Swaps in a minibinder against a bacterial adenine methyltransferase

The target was a bacterial adenine methyltransferase.

Target sequence: MKTRPRPGRKLRGMMTSDRQDWGTPPAFMKWMEEEKSWIPNLDAAASIRNAKAPHFYSKTDDGLSKAWYGNVWLNPPFGTEIGSWLEKCAEEIKTNPLVKSIYVLIPARTDTKWFHEIVMPHAYLVYLIKGRFNFRFDEATPSANAPFPSMLVLYRKHKLPEAGVTTLDVPKEARGWGV

Starting binder: MKVYGIPFENKEQAIEEMLEALDEILEQKPEITEEEEKEVREMIESGEDLDKAFKNLIELYPR

In silico complex, binder last:
């Protein structure tokens, strides 16, 4: 009879609540600047080690409870709270005059309630990304390929009746933590 | 030019957009007093420290 878990069990569920703060590759942020002429001033869910903007809300700050502003980057925790983060995006873009735009990087789970009931009615554009992202918590941790496809969601002040959906071919070097 | 990390074409555009945002906030938040409005509006209009002015706009909004 086993008296304790096998050593590998803690690493099996990279999409579990144990690991919710995944760092976007810096190369992707540079690619966004070059290809979309877009630079965030606020990272709504970050740590000092993985923030993608000069201002950020940490886990302790709790970006869900804070006012947003400017051009906002969001790579939210991928657990059960993704829907709450997407509701926050929709509310901020609709009501807060200080917010200009929001880009969100999330799993391409088009089968979920949050995709159908929150993203499509409130976002401006959904980019379905070709290929897989390589994420890491910060530069000090090993990177890992996501076990899921990703999508990039844009919110902005001028909306369509529902989000447009298109594809996005991101170069492999921009989807990873390569140097 | 940037104000609080946000890009603007120039100082005049930044002031104009911040004043428009303030007016919109006041419409949404009737509890904001005339004194609070005046303080923030004068800070924006002076243009002397737009980063501080924008920070005050952020703090005004969730009220």
């Amino acid at each position: 009879m086993k008296t304790r878990p096998r050593p590998g069990r803690k690493l099996r569920g990279m999409m579990t609540s144990d690991r919710q703060d995944w760092g976007t590759p810096p190369a992707f942020m540079k690619w966004m600047e070059e290809e979309k002429s877009w630079i965030p001033n606020l990272d709504a869910a970050a740590s000092i080690r993985n923030a993608k903007a000069p201002h950020f809300y940490s886990k302790t700050d709790d970006g869900l409870s804070k006012a947003w502003y400017g051009n906002v980057w969001l790579n939210p925790p991928f657990g059960t709270e993704i829907g709450s983060w997407l509701e926050k995006c929709a509310e901020e873009i609709k009501t807060n005059p200080l917010v200009k735009s929001i880009y969100v990087l999330i799993p391409a789970r088009t089968d979920t309630k949050w995709f159908h009931e929150i993203v499509m009615p409130h976002a401006y554009l959904v980019y379905l990304i070709k290929g897989r992202f390589n994420f890491r918590f910060d530069e000090a941790t090993p990177s890992a390929n996501a076990p899921f496809p990703s999508m990039l969601v844009l919110y902005r002040k001028h909306k369509l009746p529902e989000a447009g959906v298109t594809t996005l071919d991101v170069p492999k070097e921009a989807r990873g933590w390569g140097v | 030019m940037k104000v609080y990390g946000i890009p603007f074409e120039n100082k005049e555009q930044a002031i104009e957009e911040m004043l428009e945002a303030l007016d919109e906030i006041l419409e949404q938040k009737p509890e904001i007093t005339e004194e609070e409005e005046k303080e923030v509006r004068e800070m924006i209009e002076s243009g002397e420290d737009l980063d501080k002015a924008f920070k005050n706009l952020i703090e005004l909004y969730p009220r």

All structures and binding outcomes here are in silico predictions, not measurements.

The first mutant, N10S+E24T, outperformed the starting binder in silico and became the template. Binder position 10, in a loop, had no lasting contact as either asparagine or serine. In helix 1, Thr24 rested on the target's Pro97, as Glu24 had. An uncharged side chain may suit that nonpolar ring better, but neither swap was tested alone.

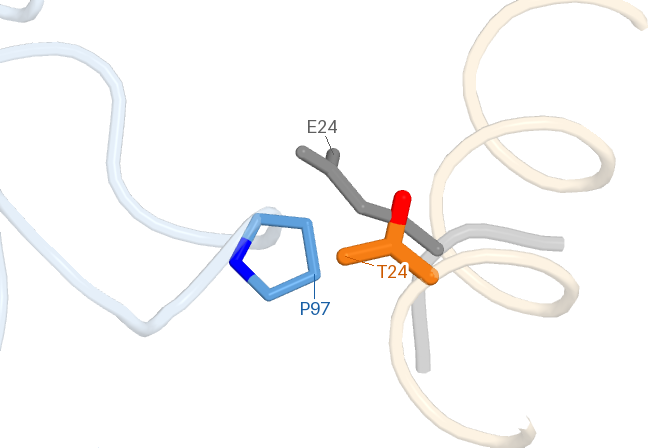
E24T beside target Pro97, with the old side chain in gray, the new one in orange and the target in blue. Each close-up shows one of several predicted models, with close polar atoms joined by dashes; the text goes by what most predictions agree on, which may be fewer bonds.

I6E+Y61T was expected to reduce affinity sharply, and the template was kept. Binder Ile6, in strand 2, had lain against the target's Asn41, Tyr69, Gly70 and Lys100. Binder Tyr61, in helix 3, had covered target Ala67, Asn96 and Pro97 and hydrogen-bonded to Thr95. The mutant could not be placed reliably, so any explanation is tentative: a charge replaced a packed hydrocarbon, and threonine lacks tyrosine's reach.

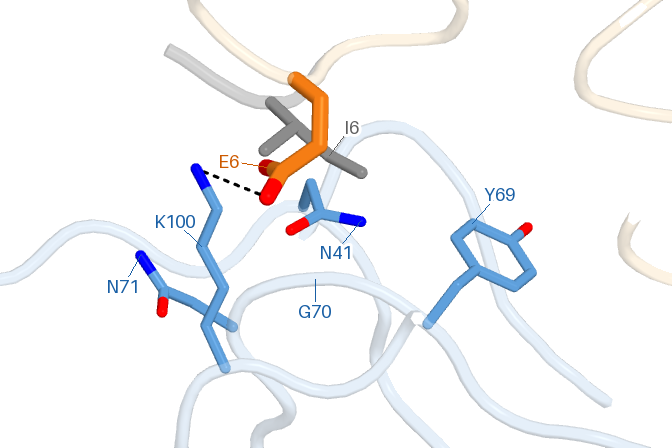
I6E with target Asn41, Tyr69, Gly70, Asn71 and Lys100.

G5D+F8Y was expected to enhance affinity and became the template. Binder Gly5, in a loop, had only grazed target Asn41, whereas Asp5 lay against target Pro54 and His55 and hydrogen-bonded to the histidine. Binder Tyr8, in strand 2, kept the phenylalanine's contact with target Lys100, while Ile6 lost touch with target Tyr69. The aspartate's new contacts are a plausible source of the gain, though the pairing leaves that unproven.

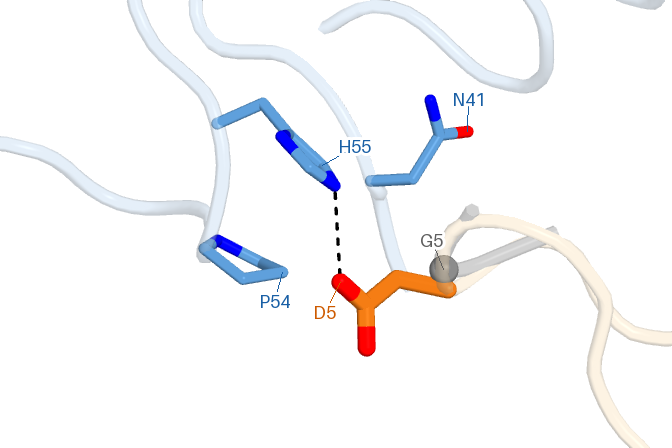
G5D with target Asn41, Pro54 and His55.

Y8K+Y61N underperformed badly in silico and was dropped. No dependable binding arrangement emerged. Binder Lys8 would bring a positive charge to target Lys100, where a ring had rested, and Asn61 is probably too short to both span target Ala67 and Pro97 and bond to Thr95.

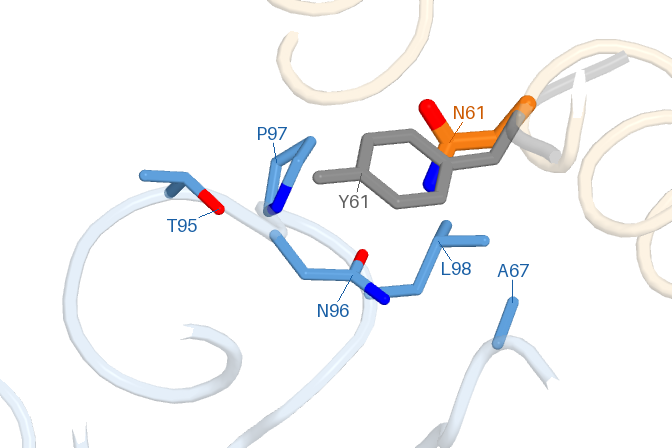
Y61N laid onto the template's pose, with target Ala67, Thr95, Asn96, Pro97 and Leu98.

For D5T+I6H, a large drop in affinity was expected, so the template stayed. Binder Thr5 left target Pro54 and His55 to hydrogen-bond with Asn41. His6 only brushed that asparagine, giving up the isoleucine's contacts with target Gly70 and Lys100, which binder Pro7 now touched. Binder Tyr61 gained target Leu98, but Phe54 lost it, and the salt bridge from binder Glu17 to target Lys100 broke. The polar histidine may have fitted the isoleucine's site poorly.

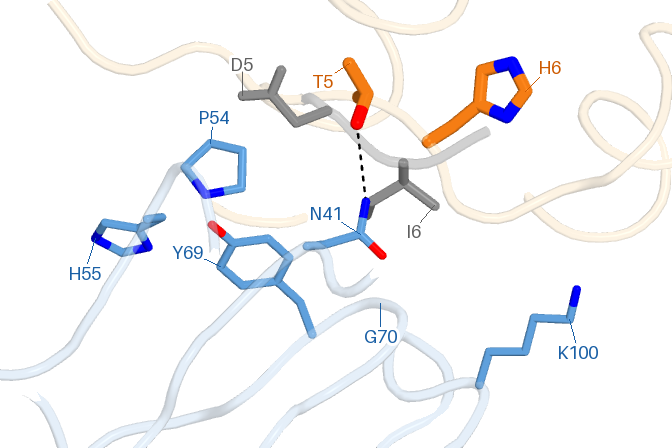
D5T+I6H with target Asn41, Pro54, His55, Tyr69, Gly70 and Lys100.

Y8S+F54V also fell far below the template in silico and was discarded. Binder Tyr8 had leaned on target Lys100, and Phe54, in helix 3, on target Tyr69 and Leu98. Replacing both rings with small side chains presumably removed too much packing surface, although the mutant's placement was too uncertain to show this.

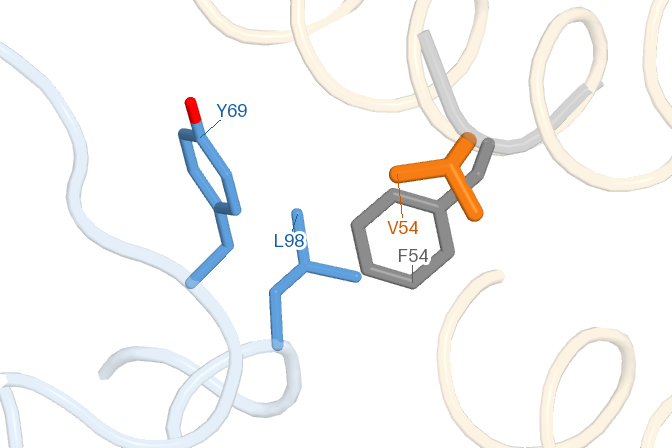
F54V laid onto the template's pose, with target Tyr69 and Leu98.

D5T+Y61F was expected to reduce affinity greatly and was not kept. Binder Thr5 stayed on target Pro54 and His55, but without the aspartate's hydrogen bond. Phe61 lay against target Thr95, Asn96 and Pro97, but it lost Ala67 and had no hydroxyl to bond with Thr95. Binder Ile25 also came off target Leu98. Since both swapped positions largely stayed packed, the missing hydrogen bonds may have mattered, in unknown proportion.

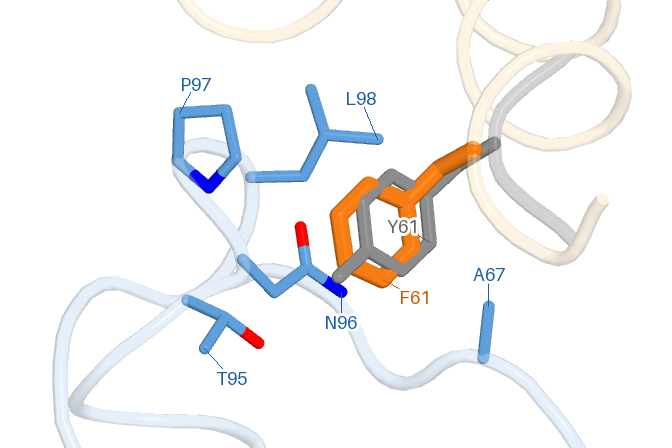
Y61F with target Ala67, Thr95, Asn96, Pro97 and Leu98.

E17D+A21I, both in helix 1, performed about like the template in silico and did not replace it. The shorter Asp17 still formed a salt bridge with target Lys100. The larger Ile21 kept the alanine's contact with target Pro97 and extended to Leu98. Binder Tyr61 reached that leucine too, while Ile25 and Leu57 lost it, suggesting that packing was redistributed with no net gain.

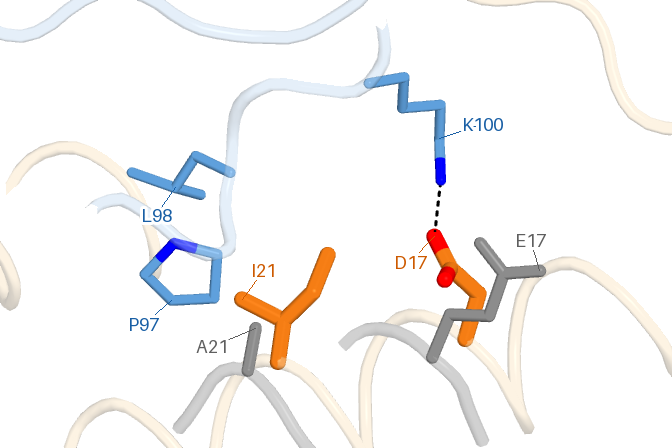
E17D+A21I with target Pro97, Leu98 and Lys100.

The single swap P62S outperformed the template in silico and was carried forward. Binder Pro62, in helix 3, had sat against target Ala67, which Ser62 scarcely reached. The contacts do not explain the gain. Proline lacks the backbone NH used in helical hydrogen bonding, so serine may have relaxed the helix next to Tyr61.

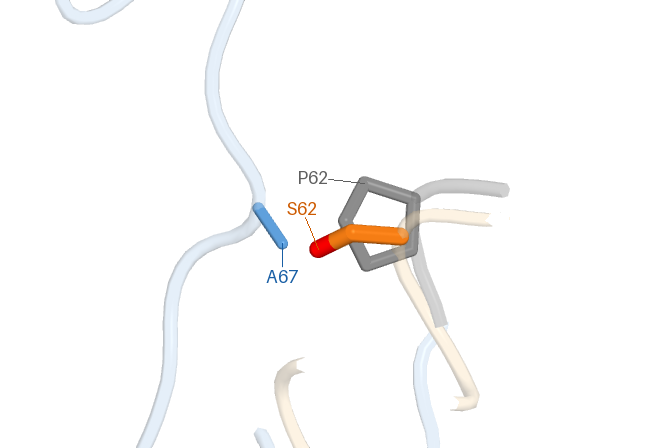
P62S beside target Ala67.

With L57A, expected affinity was essentially unchanged, and the template stood. Binder Leu57, in helix 3, had pressed on target Leu98, while alanine made only glancing contact. Binder Tyr8 also slipped off target Lys100. Leu57 appeared dispensable, perhaps because binder Ile25 and Phe54 still covered Leu98.

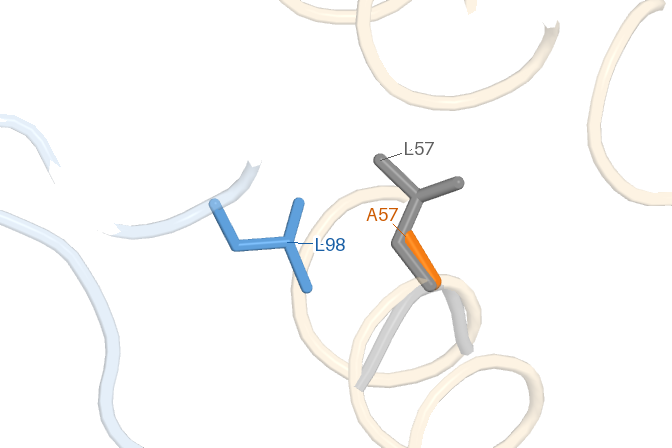
L57A beside target Leu98.

I6S+T24W underperformed by a wide margin in silico and was set aside. The mutant had no credible position on the target. Binder Ser6 offers little of the nonpolar surface that isoleucine had laid on target Asn41, Gly70 and Lys100, and Trp24 may have been too bulky for the threonine's place on target Pro97.

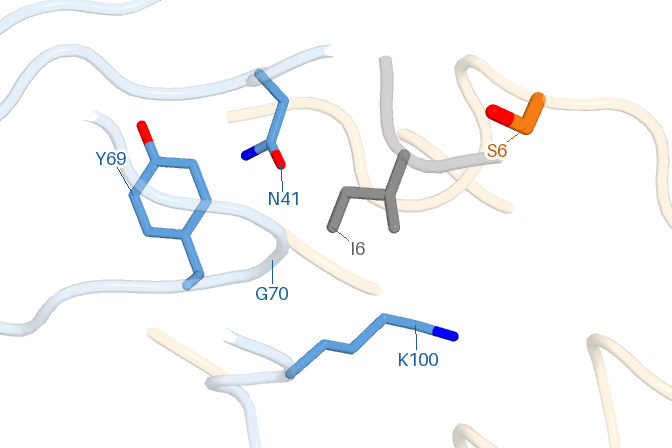
I6S laid onto the template's pose, with target Asn41, Tyr69, Gly70 and Lys100.

A steep loss of affinity was expected for Y4Q+A21Q, which left the template in place. Binder Tyr4, in a loop, had rested on target His55 and Tyr69, with a backbone hydrogen bond to His55. Gln4 held no lasting contact. The binder shifted, and its Ile6 left target Gly70 and Lys100. Gln21 touched target Pro97 and Leu98 and hydrogen-bonded to the Pro97 backbone, but this apparently did not make up for the loosened loop and strand.

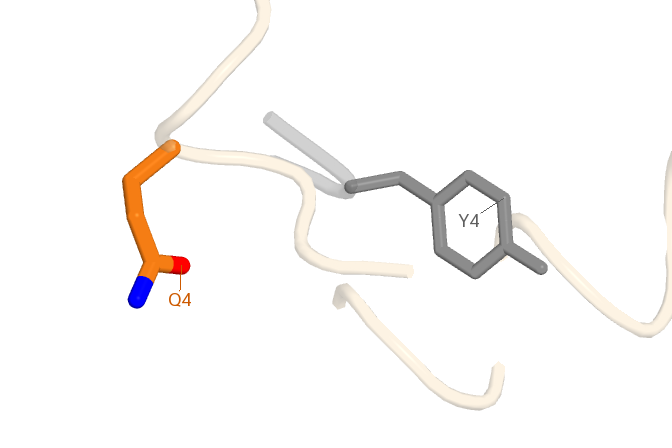
Y4Q, with the old binder laid onto the new pose.

Y4N+Q28E was likewise expected to reduce affinity heavily and was dropped. Binder Asn4 only skimmed target Asn41, His55 and Tyr69, again suggesting that an amide cannot replace the ring. In helix 1, Gln28 had hydrogen-bonded to the backbone of target Thr95, which Glu28 hardly touched, possibly because a carboxylate cannot donate a hydrogen bond as glutamine does. Binder Tyr61 lost its bond to Thr95 as well.

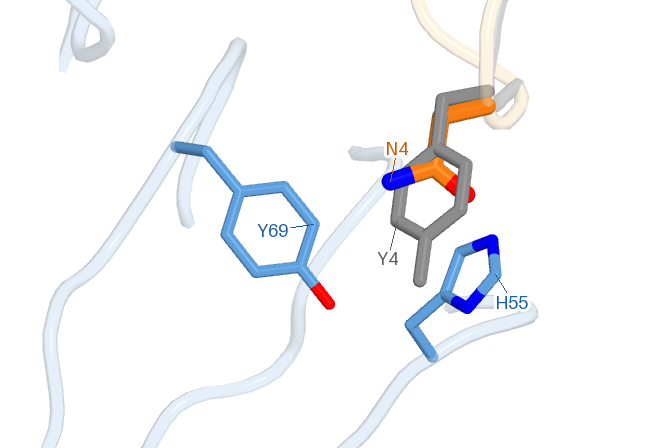
Y4N with target His55 and Tyr69.

F54Y+Y61H underperformed in silico and was not adopted. Binder Tyr54 preserved the packing on target Tyr69 and Leu98 and added a hydrogen bond to the Leu98 backbone. His61 retained only target Asn96, losing Ala67, Pro97 and the bond to Thr95. The smaller ring at 61 is the likelier cause, though the swaps were not separated.

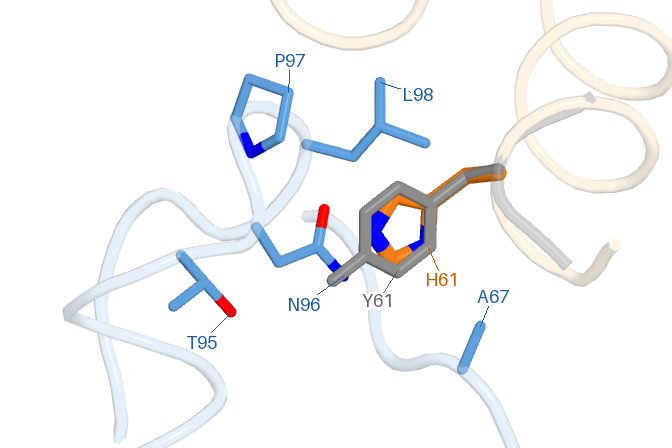
Y61H with target Ala67, Thr95, Asn96, Pro97 and Leu98.

I25M roughly matched the template in silico and was not carried forward. In helix 1, Met25 kept the isoleucine's contact with target Pro97 but not with Leu98, and binder Tyr8 left target Lys100. A different nonpolar side chain on Pro97 seemed to suffice.

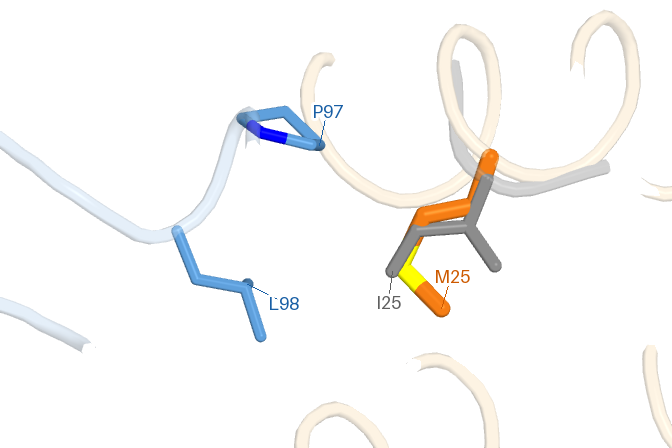
I25M with target Pro97 and Leu98.

The best design carried G5D+F8Y+N10S+E24T+P62S. It far outperformed the starting binder in silico, and its interface was predicted with confidence.

Final binder: MKVYDIPYESKEQAIEEMLEALDTILEQKPEITEEEEKEVREMIESGEDLDKAFKNLIELYSR

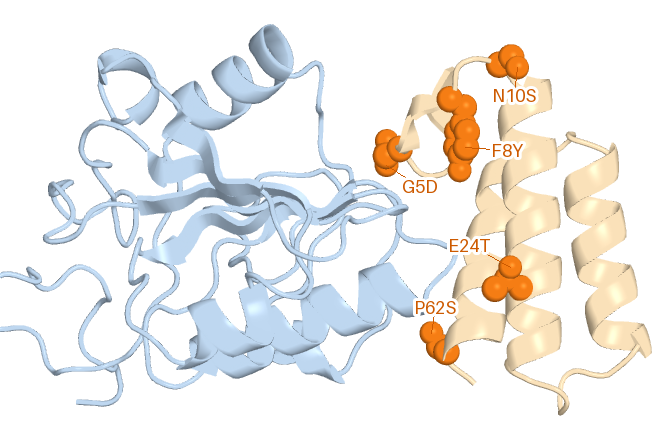
The final complex, with the target in pale blue, the binder in pale orange and side chains that differ from the start as orange spheres.

The predictions favored a binder with an aromatic ring at position 4 against target His55 and Tyr69, aspartate at 5 bonding to His55, and a branched nonpolar side chain at 6 against Asn41, Gly70 and Lys100. That lysine was also met by a ring at binder position 8 and an acid at 17. Along the helices, they favored tyrosine at 61, covering target Ala67, Asn96 and Pro97 while bonding to Thr95, with glutamine at 28 bonding to the Thr95 backbone and a ring at 54 on Tyr69 and Leu98. Serine was preferred to proline at 62. Binder positions 21, 25 and 57, around target Pro97 and Leu98, tolerated the nonpolar alternatives tried, and threonine at 24 was compatible with Pro97.

The predictions argued against polar or charged residues at binder position 6, against removing the rings at 4, 8 or 54, and against any replacement tried for Tyr61. Each of those warnings came from paired swaps, so the cost of any one alone remains uncertain.